The target is a P-II family nitrogen regulator from Burkholderiales.

Target sequence: MKEIKAVIGPQRLEGLYEVLRAVPGFPGMTVSRAEGYVGPSPQFKASIRDQITDHLPRVRLEMLVPDEVAEPLFEAVVKHVKAGAPGDSLVWMTEALRAAFVHKTV

Starting nanobody (VHH), numbered sequentially along the chain: EVQLVESGGGLVQAGESLRLSCAASGSISDFIVLGWYRQPPGKQREGVAAILPGGSLAYAESVKGRFAISKANAKNTVYLQMNSLRPEDTAVYYCKVILPRASYWGQGTQVTVSS

All structures and binding effects described here are computed, and only experiments could confirm them.

Round 1 changes serine 103 to alanine in the binder's CDR3, and is expected to make little difference. Ser103 forms a hydrogen bond with the target's Glu18, whereas alanine has no hydroxyl and keeps no lasting contact. The bond appears dispensable, perhaps because water can serve the glutamate equally well. The starting design remains the incumbent, the best so far.

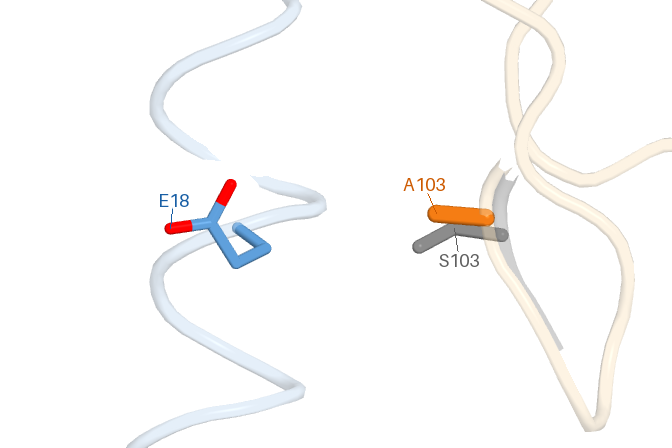
Serine 103 to alanine beside Glu18, with the old side chain in gray, the new one in orange and target residues in blue. Only one of the repeated predictions is pictured each time, with dashes for its possible hydrogen bonds; the text goes by what most predictions agree on, which may be fewer bonds.

Round 2, alanine 50 to tyrosine in CDR2, is expected to hurt. Ala50 only grazes the target's Ala22, Val23 and Pro24, and with tyrosine there the binder has no reliable modelled placement. A plausible reading is that the gap beside this stretch is too narrow for an aromatic ring. Alanine stays.

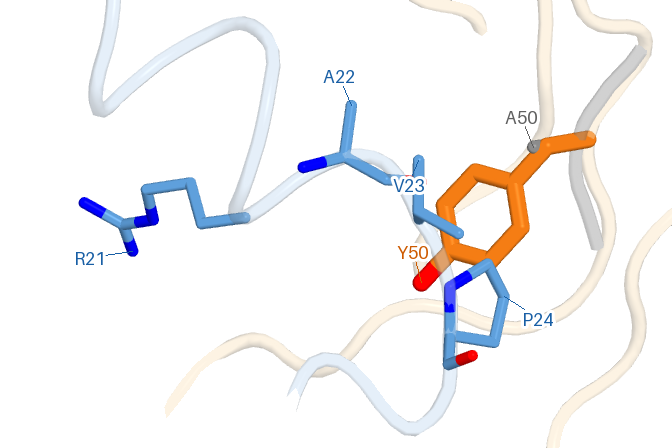
Alanine 50 to tyrosine, with the variant laid onto the earlier design's pose, near target Arg21, Ala22, Val23 and Pro24.

In round 3, proline 100 to phenylalanine in CDR3 is expected to hurt. Pro100 rests against the target's Lys79, while the variant's position on the target is uncertain. The mutation both adds bulk and removes proline's restraint on the backbone, and either could unsettle the loop. It is discarded.

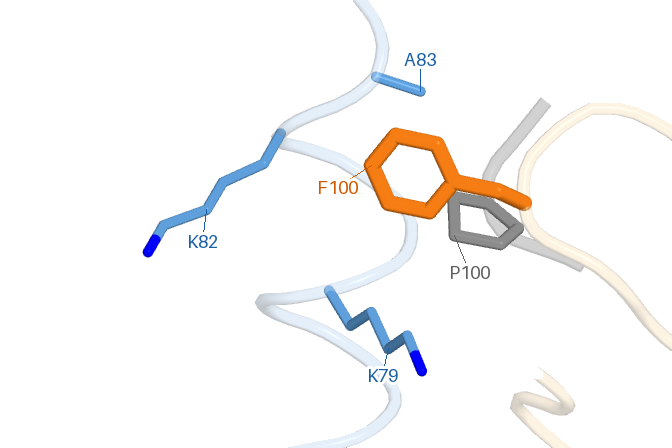
Proline 100 to phenylalanine, with target Lys79, Lys82 and Ala83.

Round 4 changes leucine 52 to histidine in CDR2, and is expected to hurt badly. Leu52 lies against the target's Val23 and Pro72, both nonpolar. With histidine, no convincing arrangement of the complex emerges. A rigid, polar ring may be hard to fit where the aliphatic side chain sits, and the incumbent keeps its leucine.

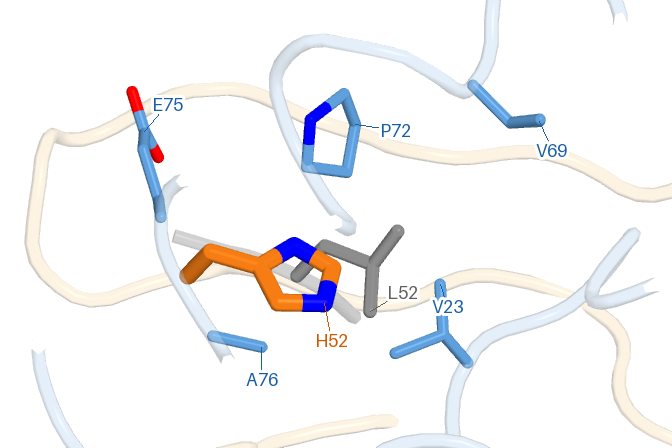
Leucine 52 to histidine among target Val23, Val69, Pro72, Glu75 and Ala76.

Arginine 101 to histidine, the CDR3 mutation of round 5, is expected to be neutral. Arg101 leans on the target's Ala83 and hydrogen-bonds to its backbone. Histidine keeps the packing and gives up the bond, which suggests that neither this bond nor arginine's full positive charge matters much here. The incumbent stands.

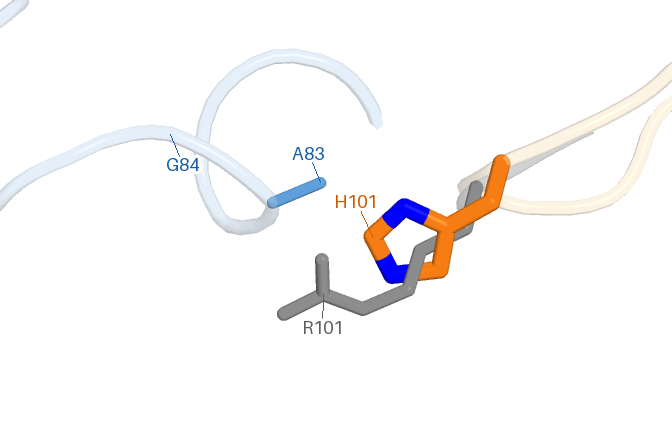
Arginine 101 to histidine beside target Ala83 and Gly84.

Round 6 turns alanine 58 to proline in CDR2, with no appreciable effect expected. Ala58 just brushes the target's Val23 and Pro24, and the proline ring settles more fully against them. Nonpolar contact suits these residues, but the added packing brings no net gain, so the mutation is not kept.

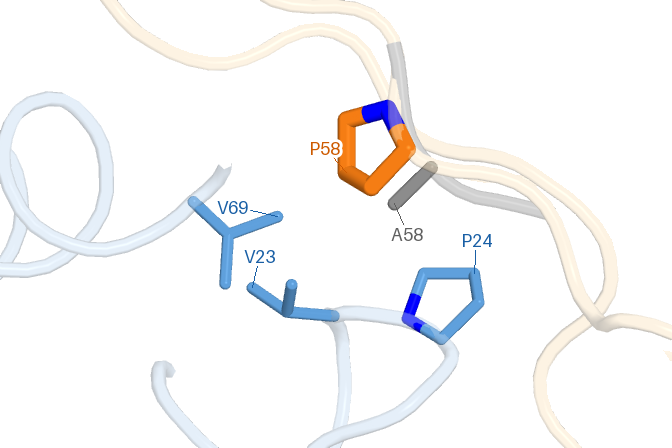
Alanine 58 to proline near target Val23, Pro24 and Val69.

For round 7, tyrosine 59 to histidine in CDR2 is expected to leave binding much as it is. Either ring makes only glancing contact with the target's Pro24. The position seems too peripheral for the smaller ring to register, and tyrosine remains.

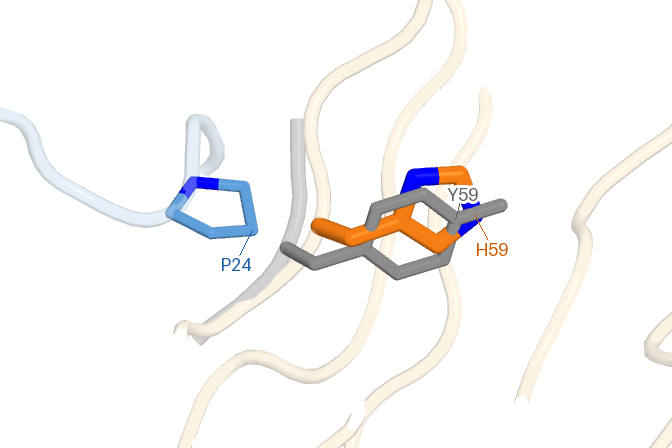
Tyrosine 59 to histidine beside target Pro24.

Round 8 changes leucine 52 to tyrosine, and is expected to hurt severely. Where leucine fits against the target's Val23 and Pro72, tyrosine leaves the complex without a dependable pose. Histidine and tyrosine differ in chemistry but are both flat, rigid rings, so shape and bulk are the likely shared difficulty. The starting design is still the incumbent.

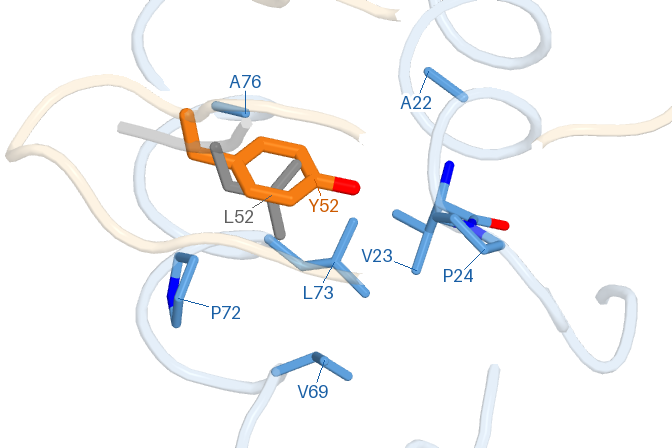
Leucine 52 to tyrosine, with target residues including Val23, Val69, Pro72, Leu73 and Ala76.

In round 9, leucine 52 to valine is expected to help. The shorter side chain lets go of the target's Val23 but stays on Pro72, and contacts shift around it. The binder's Pro53 now meets the target's Lys79, and its Ala58 meets Pro72. In CDR1, Asp30 and Phe31 lose their backbone hydrogen bonds to Lys79, and Ile32 leaves the target's Ala76. The framework's Glu61 also approaches the like charge of the target's Glu68.

The gain despite these apparent costs suggests that a smaller residue at 52 lets CDR2 seat more comfortably on the helix that carries Pro72. The valine variant becomes the incumbent.

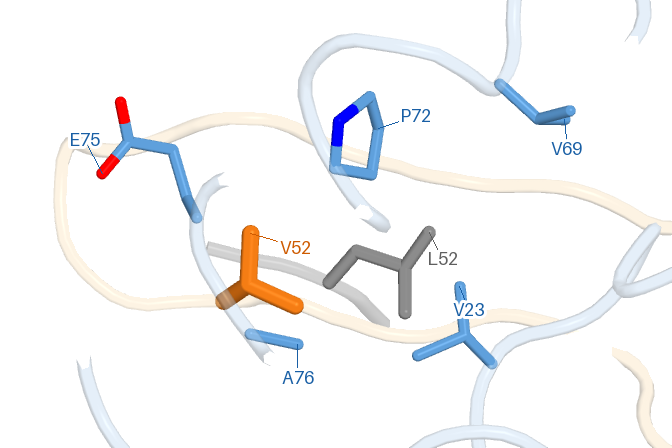
Leucine 52 to valine among target Val23, Val69, Pro72, Glu75 and Ala76.

Round 10, serine 56 to aspartate in CDR2, is expected to hurt. Ser56 sits on the target's Pro72. Aspartate keeps that contact and adds packing against Glu75, but it places a negative charge close to the target's Glu71 and Glu75. Repulsion from this acidic face probably outweighs the added contact, and serine is retained.

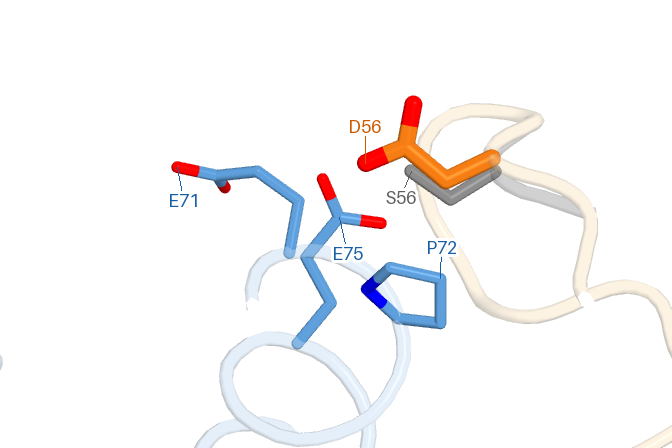
Serine 56 to aspartate facing target Glu71, Pro72 and Glu75.

Aspartate 30 to glutamine, tried in CDR1 in round 11, is expected to hurt. Asp30 forms a salt bridge with the target's Lys79, which the neutral glutamine scarcely reaches. The charge pair therefore seems to contribute, and Asp30 stays. Read alongside round 10, this suggests that the value of an aspartate depends on which part of the helix it faces.

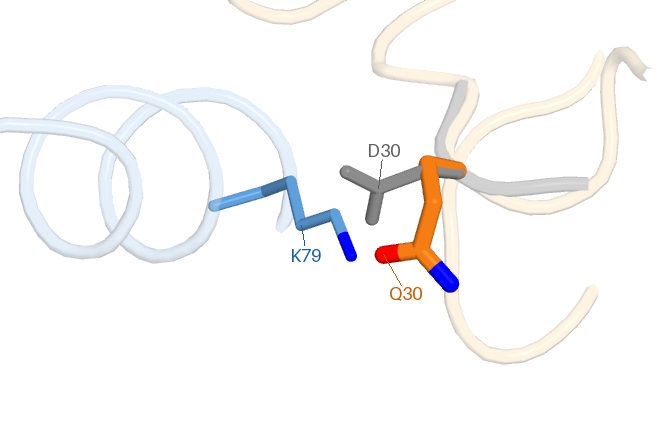
Aspartate 30 to glutamine beside target Lys79.

Round 12 changes isoleucine 98 to leucine in CDR3, and is expected to hurt. Both side chains pack against the target's Val19, so the contacts do not explain the difference. Isoleucine branches nearer the backbone, which may give a closer fit or steady the underlying strand. The incumbent is unchanged.

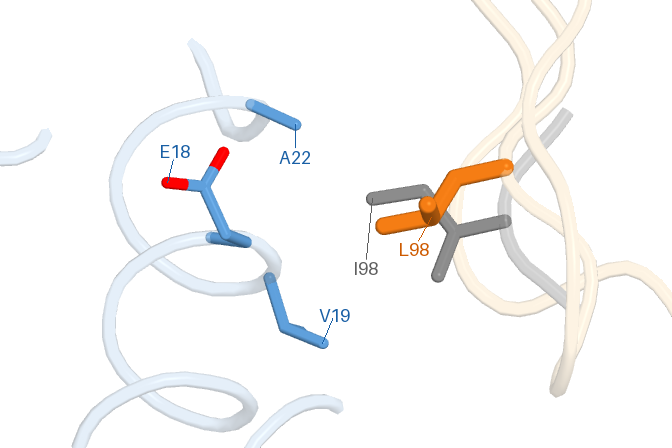
Isoleucine 98 to leucine near target Glu18, Val19 and Ala22.

In round 13, leucine 57 to isoleucine in CDR2 is expected to help. Each residue has only marginal contact with the target's Pro72, leaving the gain without an evident cause at the interface. Beta-branched residues favor extended backbones, so an effect on the binder's own shape is possible. The new incumbent carries Val52 and Ile57.

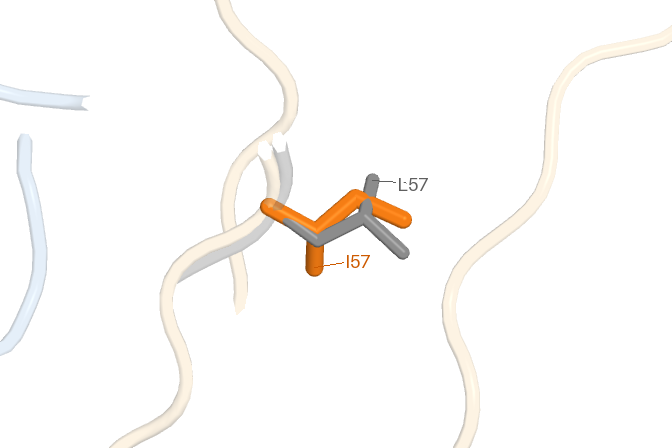
Leucine 57 to isoleucine, with no target residue close enough to be drawn.

Round 14 turns serine 29 to alanine in CDR1, and no real change is expected. Neither residue keeps up any contact with the target, although the binder's salt-bridging Asp30 is next door. The hydroxyl appears to have no role in recognition, and the mutation is left behind.

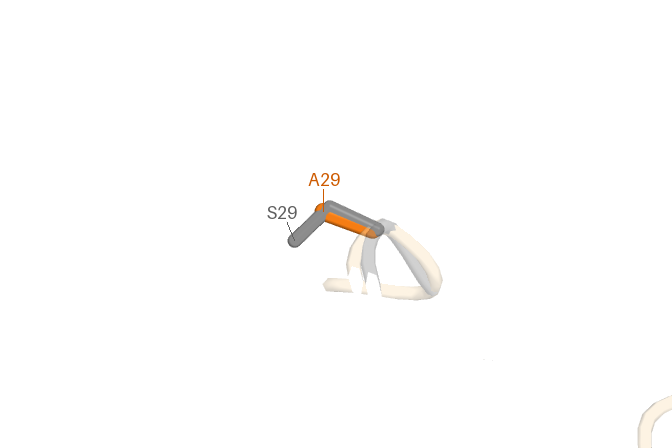
Serine 29 to alanine, with no target residue near enough to be shown.

Tyrosine 59 to tryptophan, in round 15, is expected neither to help nor to hurt. The larger ring still only skims the target's Pro24, though the binder's neighboring Ala58 now packs against that proline. With histidine, tyrosine and tryptophan all faring alike, position 59 looks indifferent to ring size. The incumbent keeps tyrosine.

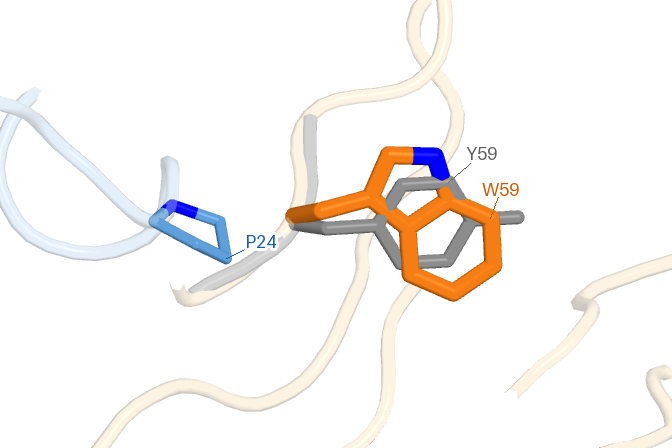
Tyrosine 59 to tryptophan beside target Pro24.

Round 16 changes valine 52 to isoleucine, and is expected to hurt. In the incumbent, Val52 lies against the target's Pro72 and Glu75. Isoleucine touches these and reaches Ala76 as well, but the binder's Ile32 loses the target's His80 and its Val33 loses Ala22. One extra carbon may be enough to lever CDR1 away, consistent with the poorer showing of every larger residue tried here. Valine stays.

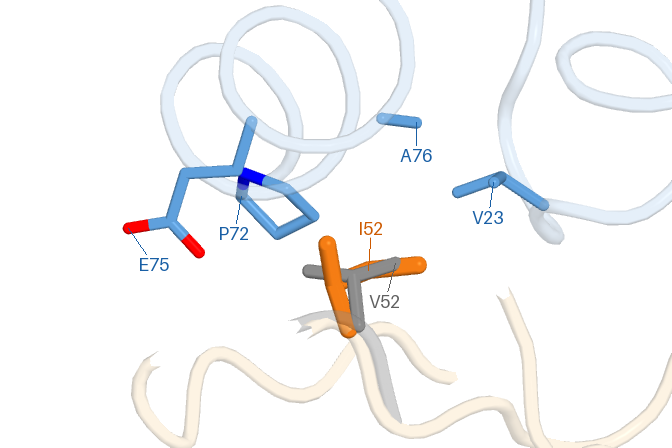
Valine 52 to isoleucine among target Val23, Pro72, Glu75 and Ala76.

In round 17, alanine 58 to phenylalanine is expected to hurt. Ala58 rests on the target's Pro72, while the ring spreads across a nonpolar patch of Val23, Val69, Pro72 and Leu73. Other changes look favorable too. The binder's Phe31 regains its backbone hydrogen bond to Lys79, its Pro53 meets Ala76, its Lys96 forms a salt bridge with Glu18, and its Glu61 moves away from Glu68.

Against this, the binder's Ser56 loses the hydrogen bond to the target's Glu75 that it makes in the incumbent. The contacts alone do not settle why the balance is unfavorable, but the ring may displace CDR2 in a way that the smaller proline does not. Alanine is kept.

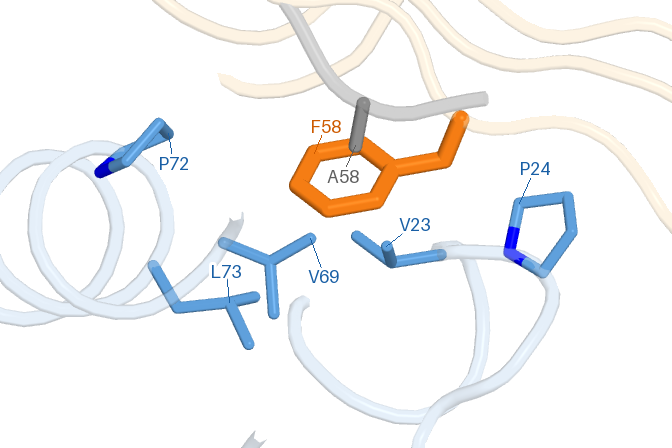
Alanine 58 to phenylalanine against target Val23, Pro24, Val69, Pro72 and Leu73.

Round 18, valine 52 to threonine, is expected to help. Threonine has nearly the shape of valine and preserves the packing on the target's Pro72 and Glu75, while its hydroxyl adds a hydrogen bond to Glu75. Nearby, the binder's Gly54 gains a backbone hydrogen bond to that glutamate, Pro53 packs against it, and Ser56 comes to rest on the target's Glu71. The site appears to reward a compact side chain that can also donate a hydrogen bond. This variant becomes the incumbent.

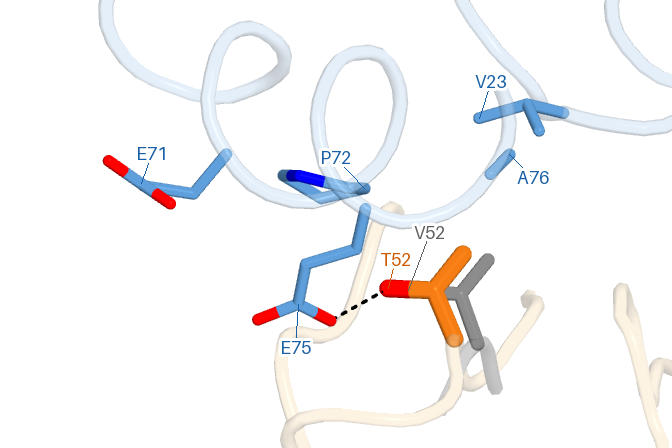
Valine 52 to threonine among target Val23, Glu71, Pro72, Glu75 and Ala76.

The best design overall differs from the start by leucine 52 to threonine and leucine 57 to isoleucine. It is predicted to bind far better than the starting nanobody, with a confidently modelled interface.

Final sequence: EVQLVESGGGLVQAGESLRLSCAASGSISDFIVLGWYRQPPGKQREGVAAITPGGSIAYAESVKGRFAISKANAKNTVYLQMNSLRPEDTAVYYCKVILPRASYWGQGTQVTVSS

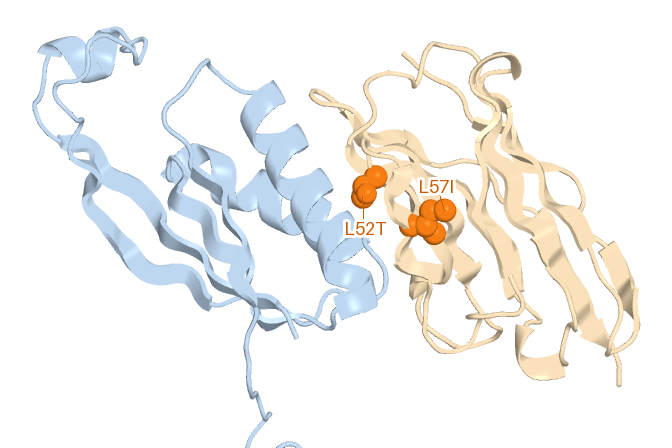
The whole final complex, with the target in pale blue, the binder in pale orange and the side chains that differ from the start as orange spheres.

The predictions favor a binder whose CDR2 lies close against the target's helix at Pro72 and Glu75. Position 52 does best with a small branched side chain, especially threonine, which joins Ser56 and the backbone of Gly54 in hydrogen bonding to Glu75. Position 56 is better neutral than acidic, and position 57 favors isoleucine over leucine for reasons the contacts leave open. Alanine suits position 50, by the target's Pro24, and position 58, by its Pro72.

Further along the helix, the target's Lys79 favors a negative partner at binder position 30. Nonpolar packing comes from the binder's Ile32 on Val19, Ala76, Lys79 and His80, its Ile98 on Val19, and its Pro100 on Ala83. The binder's Val33 and Tyr37 hold the target's Ala22, and framework Lys64 pairs with the target's Glu68, though these residues and Ile32 are untested by mutation. Binder positions 29, 59, 101 and 103 tolerate the replacements tried.

The predictions disfavor aromatic rings at binder positions 50, 52, 58 and 100, anything larger than valine at 52, leucine at 98, loss of the charge at 30, and an acid at 56 facing the target's Glu71 and Glu75. On this surface, they favor compact side chains and well-placed polar partners over added bulk.